Interviewer: The target is [ribosomal protein bS18]-alanine N-acetyltransferase from Actinomycetota: MLEIRPMTHADLDQVLAIEIDLFPIDTWSEELFLGELAEVSISRDVSVAVLDSQIVGYASFRYVGKQGDVNTVAVAKDQQGKGIGTALMDWLESQAVLRNVREIFLEVRSDNDAAMKMYASRGYERIDIRRNYYGNTIDANIMRKRVANV

The starting minibinder is: MKTELEKFGEDFVELIQKYGVKLLDDGPLVFEDKDGRKAYIRQFDSFIYVEVFDEDGNEVSEKEYKN

Modelled complex:
């Protein structure tokens, strides 16, 4: 059974293993993840996806007043295609509502068609392109979703 | 009629453009006036995005300026 829950320091080694496997060129450091955790409930909400007691994905949502950012969202390679990414995005967007965020921004590799289609289906639209952002060779699409809040 | 914080945002953008500088932080920069109004400024590759909110959190303006 898939569970989305807050990330804790105990999860860090498993999260780092997934990060290294998925992003060998632009790998987030341990220090970066610790920085995210230090800001939980201040400017971050950070989660892991757990399946059969194993961490299979993670997400970090940054919020600053009315604006939010998907800092990272990732699913272990061998667990992709099972709706885990959707579950993490559902969690992220529920945090945006909780935090009264009106707009969510994210960056996605221009060659990642599956992620771009998923974001588009959730109402994200491309607003800009950052050239050679990933590994100095792959462009990033900058996408934005406007969130209706009360 | 523009509020003072909207004018501030416009002037801030003009300074960025005048000196040809880039904001290297992920942003947004958030400015608050004495009455609790807020301006959010983000720089993307093609434009600078300025959004101003009143003291109750309602959007007053939203503008994009070319870099």
């Amino acid at each position: 059974m898939l569970e989305i829950r807050p990330m804790t320091h105990a999860d860090l080694d498993q999260v780092l293993a997934i990060e290294i496997d998925l992003f060998p060129i632009d790998t987030w450091s341990e220090e970066l993840f610790l920085g995210e955790l230090a800001e939980v409930s201040i400017s971050r909400d950070v989660s892991v996806a757990v399946l059969d007691s194993q961490i299979v994905g993670y997400a970090s949502f940054r919020y600053v007043g009315k604006q939010g950012d998907v800092n990272t969202v990732a699913v272990a390679k061998d667990q992709q295609g099972k709706g885990i990414g959707t579950a993490l995005m559902d969690w992220l967007e529920s945090q945006a509502v909780l935090r009264n965020v009106r707009e969510i921004f994210l960056e996605v590799r221009s060659d990642n068609d599956a992620a771009m289609k998923m974001y588009a289906s959730r109402g994200y639209e491309r607003i800009d392109i950052r050239r050679n952002y990933y590994g100095n060779t792959i462009d990033a699409n900058i996408m934005r979703k406007r969130v209706a809040n009360v | 009629m523009k509020t003072e914080l909207e004018k501030f945002g416009e002037d801030f953008v003009e300074l960025i453009q005048k000196y040809g500088v880039k904001l290297l932080d992920d942003g947004p920069l958030v400015f608050e006036d004495k009455d609790g109004r807020k301006a959010y400024i983000r720089q993307f590759d093609s434009f600078i995005y300025v959004e101003v909110f009143d003291e109750d959190g309602n959007e007053v303006s939203e503008k994009e300026y070319k870099n």

Designer: Every structure and binding outcome here is predicted by computation, and none is measured at the bench.

Interviewer: What do the binder changes G27M and F53Y do together?

Designer: This variant outperforms the start in silico and becomes the reference, the design that further changes build on. Loop residue 27 keeps its backbone hydrogen bond to target R62. On strand 3, Y53 still lies against target K66 and now reaches R102. Binder Y40 also gains contact with target K66, and binder Y49 a hydrogen bond to target R144. Neither change can take the credit alone.

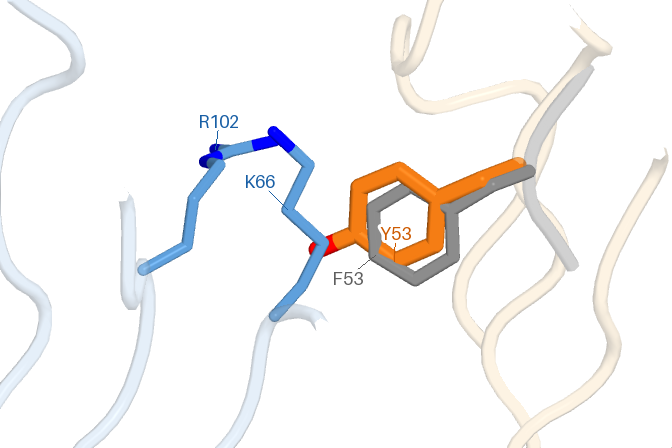
F53Y beside target K66 and R102, with the old side chain gray, the new one orange and target residues blue. Only one of the repeated predictions is pictured each time, with dashes for its possible hydrogen bonds; the description keeps to bonds found in a majority of the models.

Interviewer: What about M1H, at the binder's N-terminus?

Designer: It underperforms badly in silico. M1 has no lasting contact with the target, yet with histidine there the binder cannot be placed reliably. The contacts don't explain this.

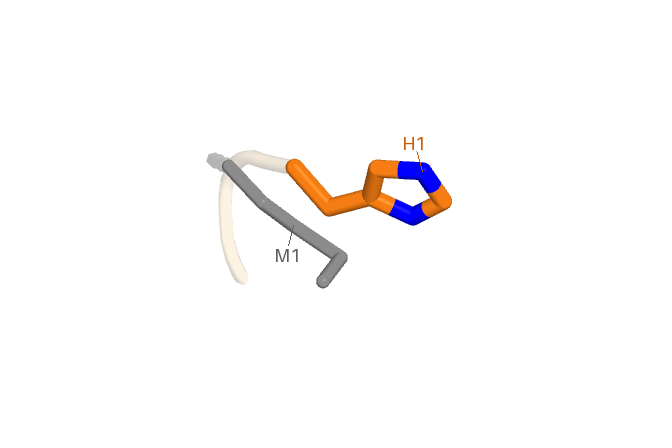
M1H, with no target residue near enough to draw.

Interviewer: And D26I with E62R?

Designer: In silico, the pair underperforms the reference by a wide margin. On strand 4, binder E62 forms a salt bridge with target R146. Arginine pairs with target E103 instead, but sits near the target's R102, R144 and R146, where repulsion is plausible. Loop residue 26 goes from grazing target R62 to resting on E107 and R130, and binder P28 loses its contacts. Either change could be responsible.

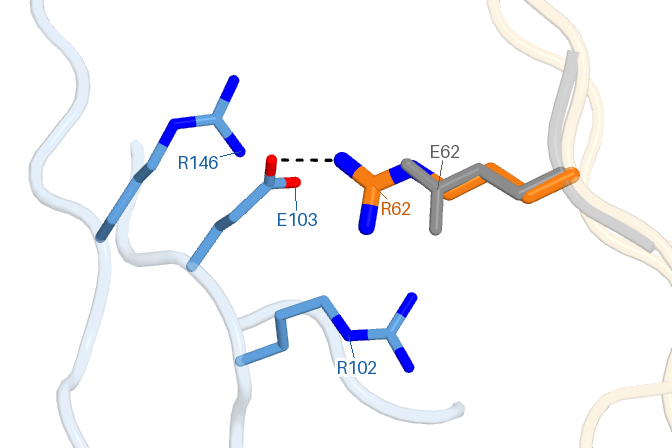
E62R with target R102, E103 and R146, the old binder overlaid on the new pose.

Interviewer: How does D45P fare?

Designer: It ties with the reference in silico and isn't kept. In this binder loop, D45 touches target R130 and makes a backbone hydrogen bond to D128. Proline, which has no backbone NH, loses that bond but nestles against target D128, I129, R130 and I142. The added packing may offset the loss.

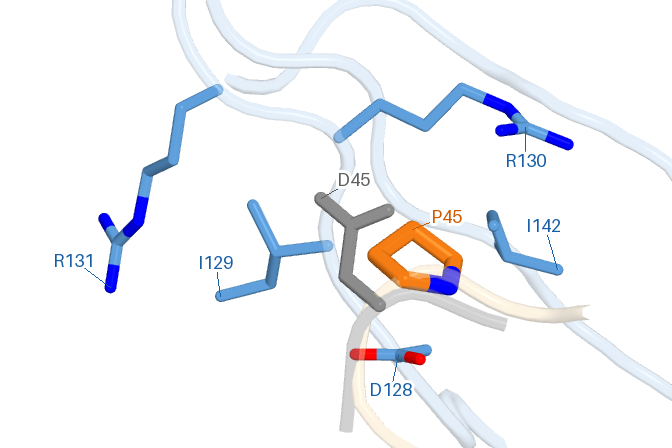
D45P with target D128, I129, R130, R131 and I142.

Interviewer: What happens with Y49N on strand 3?

Designer: The result is about level in silico, so tyrosine stays. Y49 lies against target E103 and F105 and hydrogen-bonds to E103 and R144, whereas the shorter asparagine makes no steady contact. A new salt bridge from binder E62 to target R144 may compensate, or Y49 may contribute less than its contacts suggest.

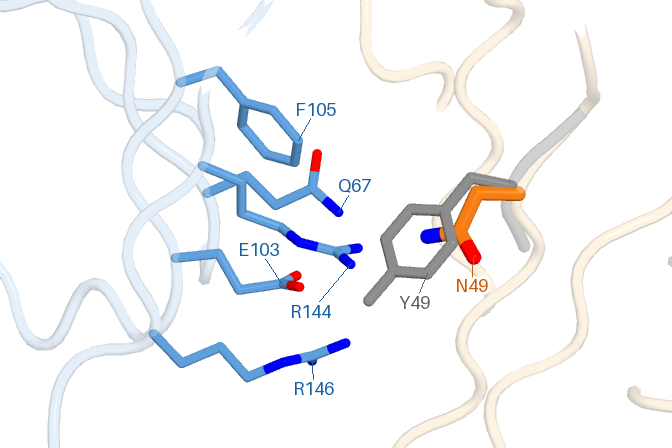
Y49N with target Q67, E103, F105, R144 and R146.

Interviewer: And the loop change F44L?

Designer: It underperforms heavily in silico. F44 sits on a largely hydrophobic target patch formed by F105, I127, D128 and I142. Leucine keeps I127 and D128 but loses F105 and I142, suggesting that the patch needs the breadth of an aromatic ring.

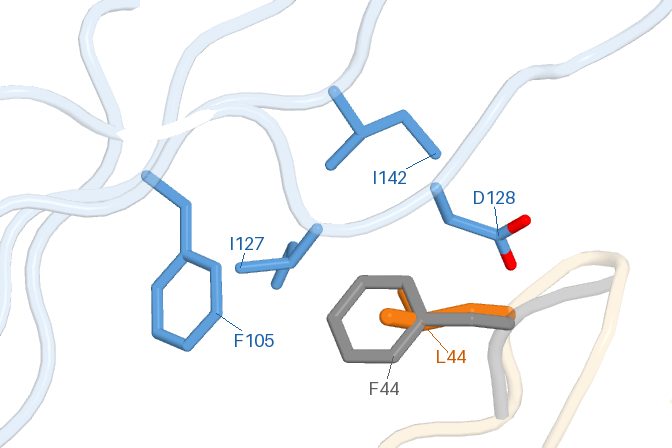
F44L with target F105, I127, D128 and I142.

Interviewer: What does G57D do?

Designer: This one outperforms in silico and is the new reference. The loop glycine only brushes target K66, while aspartate settles against it. A negative side chain beside lysine probably helps, even though binder Y49 loses its bond to target R144 and binder Y53 its contact with target R102.

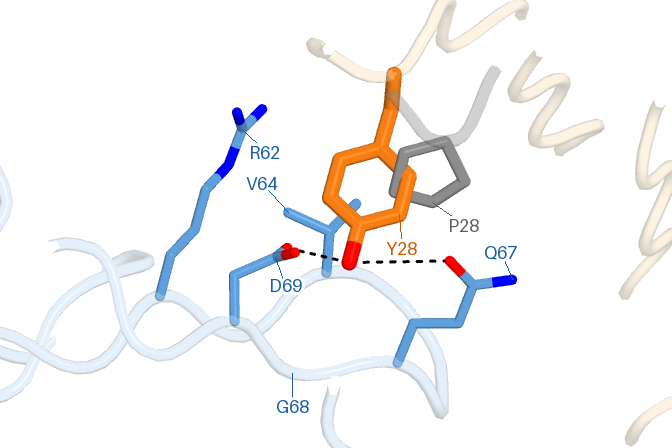
P28Y with target R62, V64, Q67, G68 and D69.

Interviewer: Taking the reference as it stands before G57D, what does the loop change P28Y do?

Designer: It underperforms severely in silico and is dropped. P28 rests against target V64 and Q67, and with tyrosine no dependable binding arrangement emerges. Proline's compact, rigid ring may shape this loop in a way a bulky aromatic cannot. The reference therefore carries P28 along with G57D.

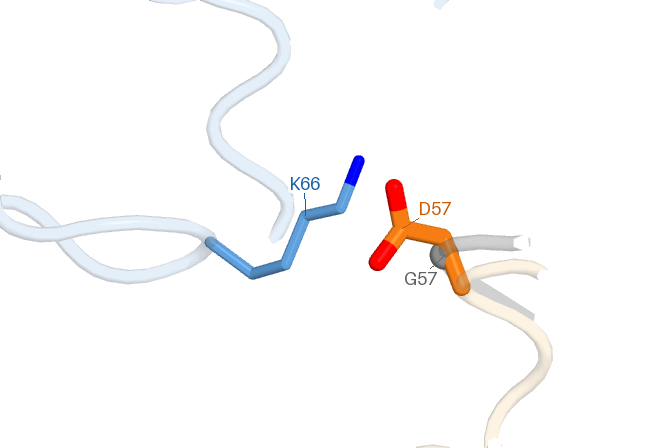
G57D with target K66.

Interviewer: What about K38E on strand 2?

Designer: It makes no real difference in silico and isn't carried forward. K38 has no steady target contact, while glutamate forms a salt bridge with target K66. With binder D57 already beside that lysine, another acidic partner may add little.

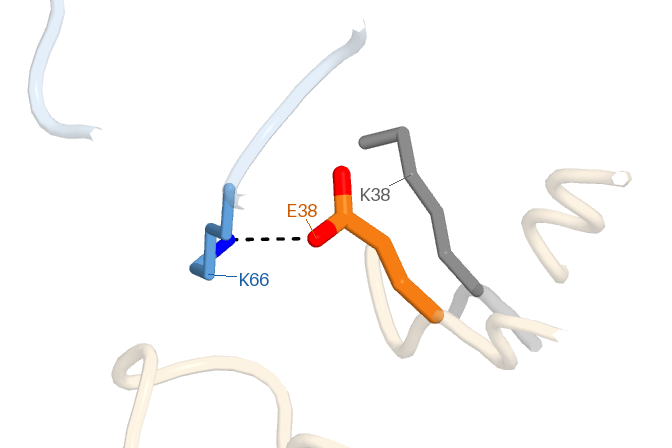
K38E with target K66.

Interviewer: And Y40W, on the same strand?

Designer: Tryptophan underperforms by a long way in silico. Y40 fits against the target's G65, K66 and Q67 and hydrogen-bonds to the K66 backbone. The variant has no reliable placement on the target, perhaps because the larger ring fits this turn poorly and lacks tyrosine's hydroxyl.

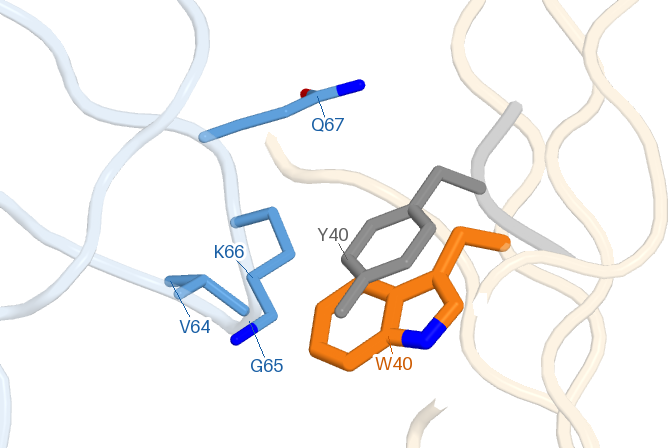
Y40W with target V64, G65, K66 and Q67.

Interviewer: How does E51V on strand 3 compare?

Designer: It outperforms the reference in silico and replaces it. E51 hydrogen-bonds to target Q67 but puts a negative charge near target E103. Valine hardly touches either, so relief from repulsion may outweigh the lost bond, and valine also suits strands. Binder Y53 regains target R102, and binder E62 gains a salt bridge to target R144.

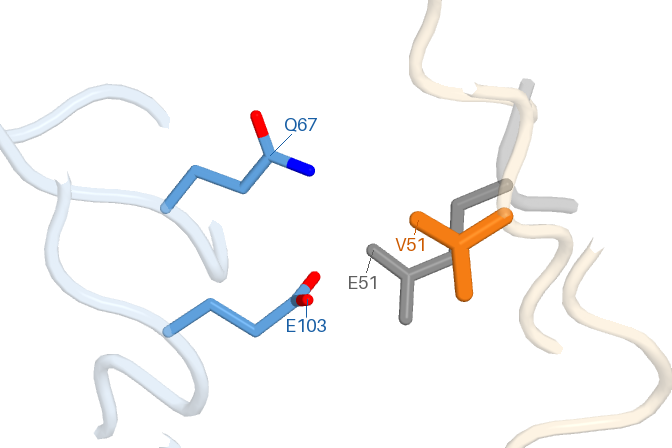
E51V with target Q67 and E103.

Interviewer: What does F44L do in this reference?

Designer: It underperforms again in silico, though less steeply. Leucine now reaches target I142 as well as I127 and D128, but still misses F105. That fits the idea that phenylalanine's ring is useful for spanning the whole patch.

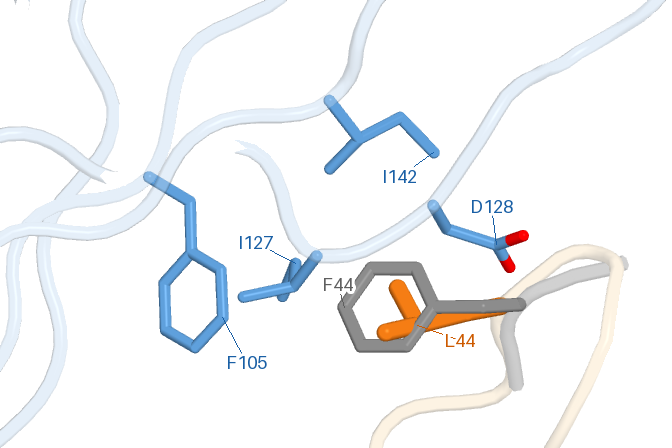
F44L beside target F105, I127, D128 and I142.

Interviewer: And V21I?

Designer: In silico it matches the reference, which stays as it is. Neither valine nor isoleucine at this loop position holds any contact with the target, so the extra carbon presumably has little to influence.

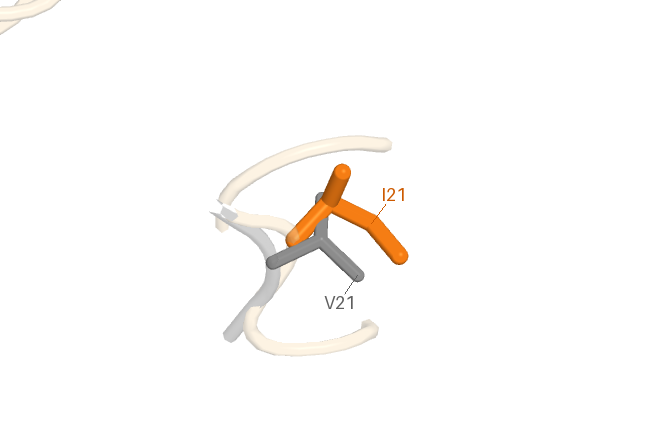
V21I, with no target residue close enough to show.

Interviewer: What if L29V accompanies F44L?

Designer: The combination underperforms in silico. Position 29, on strand 1, has no steady target contact with either side chain, and L44 again lacks target F105. The outcome resembles that of F44L alone in this reference, so L29V appears to offer no rescue.

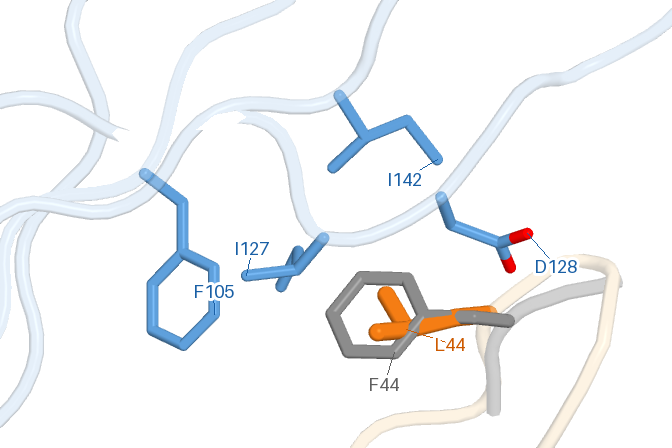
F44L in the paired variant, with target F105, I127, D128 and I142.

Interviewer: How about D45P together with E59L?

Designer: This variant underperforms in silico. Proline packs as it does in the earlier variant, but here the aspartate it replaces has a salt bridge to target R130 as well as the backbone bond to D128. That could make the exchange costlier. Loop residue 59 has no steady contact before or after, but an effect of E59L can't be excluded.

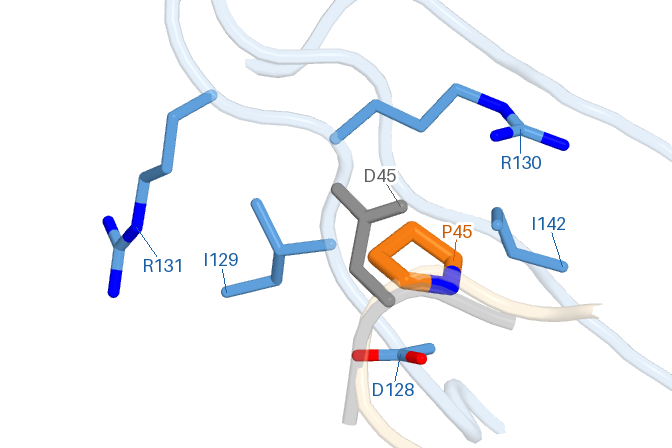
D45P beside target D128, I129, R130, R131 and I142.

Interviewer: What comes of F47I on strand 3?

Designer: It underperforms sharply in silico. F47 lies against target I127 and D128. Isoleucine keeps D128 and adds a backbone hydrogen bond there, but loses I127, while binder D45 loses its salt bridge to target R130. Aromatic coverage of I127 may be worth more than the new bond.

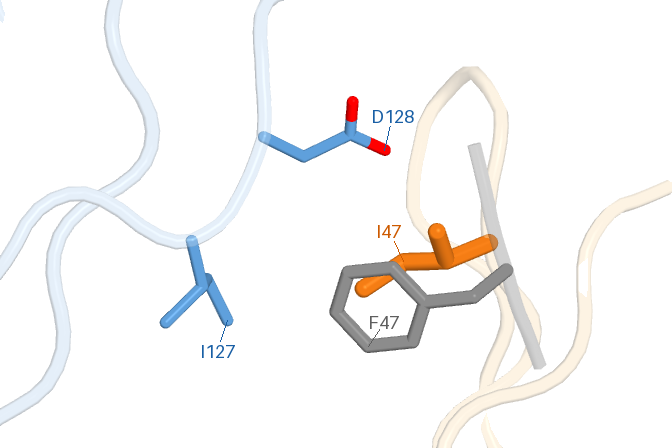
F47I with target I127 and D128.

Interviewer: And D26N with R42Y?

Designer: Together they greatly underperform in silico. Loop residue 26 only skims target R62 either way. On strand 2, tyrosine preserves R42's hydrogen bond to target Q67 and its packing against Q67 and F105, but cannot form the salt bridge to D69. That loss is a plausible cause, although no variant separates the changes.

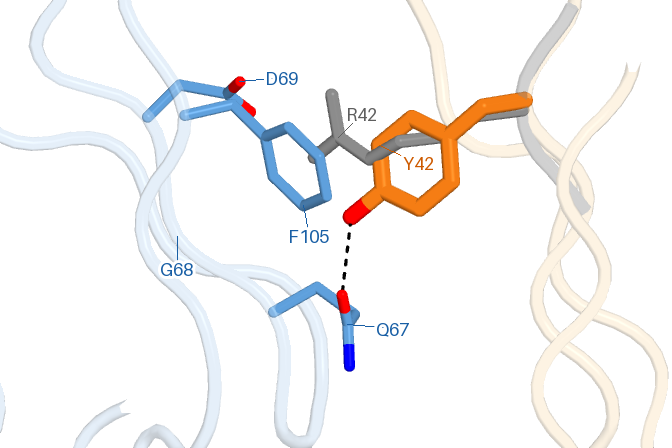
R42Y with target Q67, G68, D69 and F105.

Interviewer: Which design comes out best overall?

Designer: The one carrying G27M, E51V, F53Y and G57D. It far outperforms the start in silico, and its interface is predicted with confidence.

Its sequence is: MKTELEKFGEDFVELIQKYGVKLLDDMPLVFEDKDGRKAYIRQFDSFIYVVVYDEDDNEVSEKEYKN

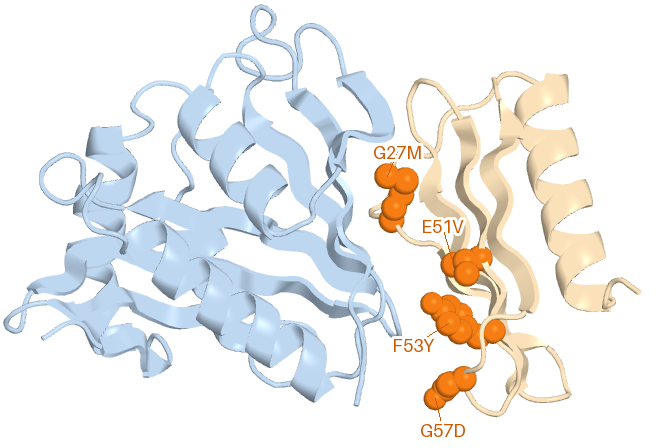
The final complex, with the target pale blue, the binder pale orange and side chains that differ from the start as orange spheres.

Interviewer: So what does this target want from a binder?

Designer: The predictions favor phenylalanine at binder positions 44 and 47, covering the target patch around F105, I127 and I142. They also favor binder P28 and Y40 against the target stretch from V64 to Q67, and probably binder R42 opposite target D69. Aspartate at binder 45 is the safer choice beside target D128 and R130, while binder Y49 seems more replaceable.

For charge, they favor an acid at binder 57, which forms a salt bridge with target K66 in the final model, and a neutral residue such as valine at binder 51, near target E103. Binder 62 is probably best left acidic, facing target R144 and R146.

They argue against smaller aliphatic side chains at binder 44 and 47, bulkier rings at 28 and 40, and, for no evident reason, histidine at position 1. An added hydrogen bond or salt bridge does not by itself improve predicted binding, so the priority is to keep the aromatic packing intact and avoid placing like charges side by side.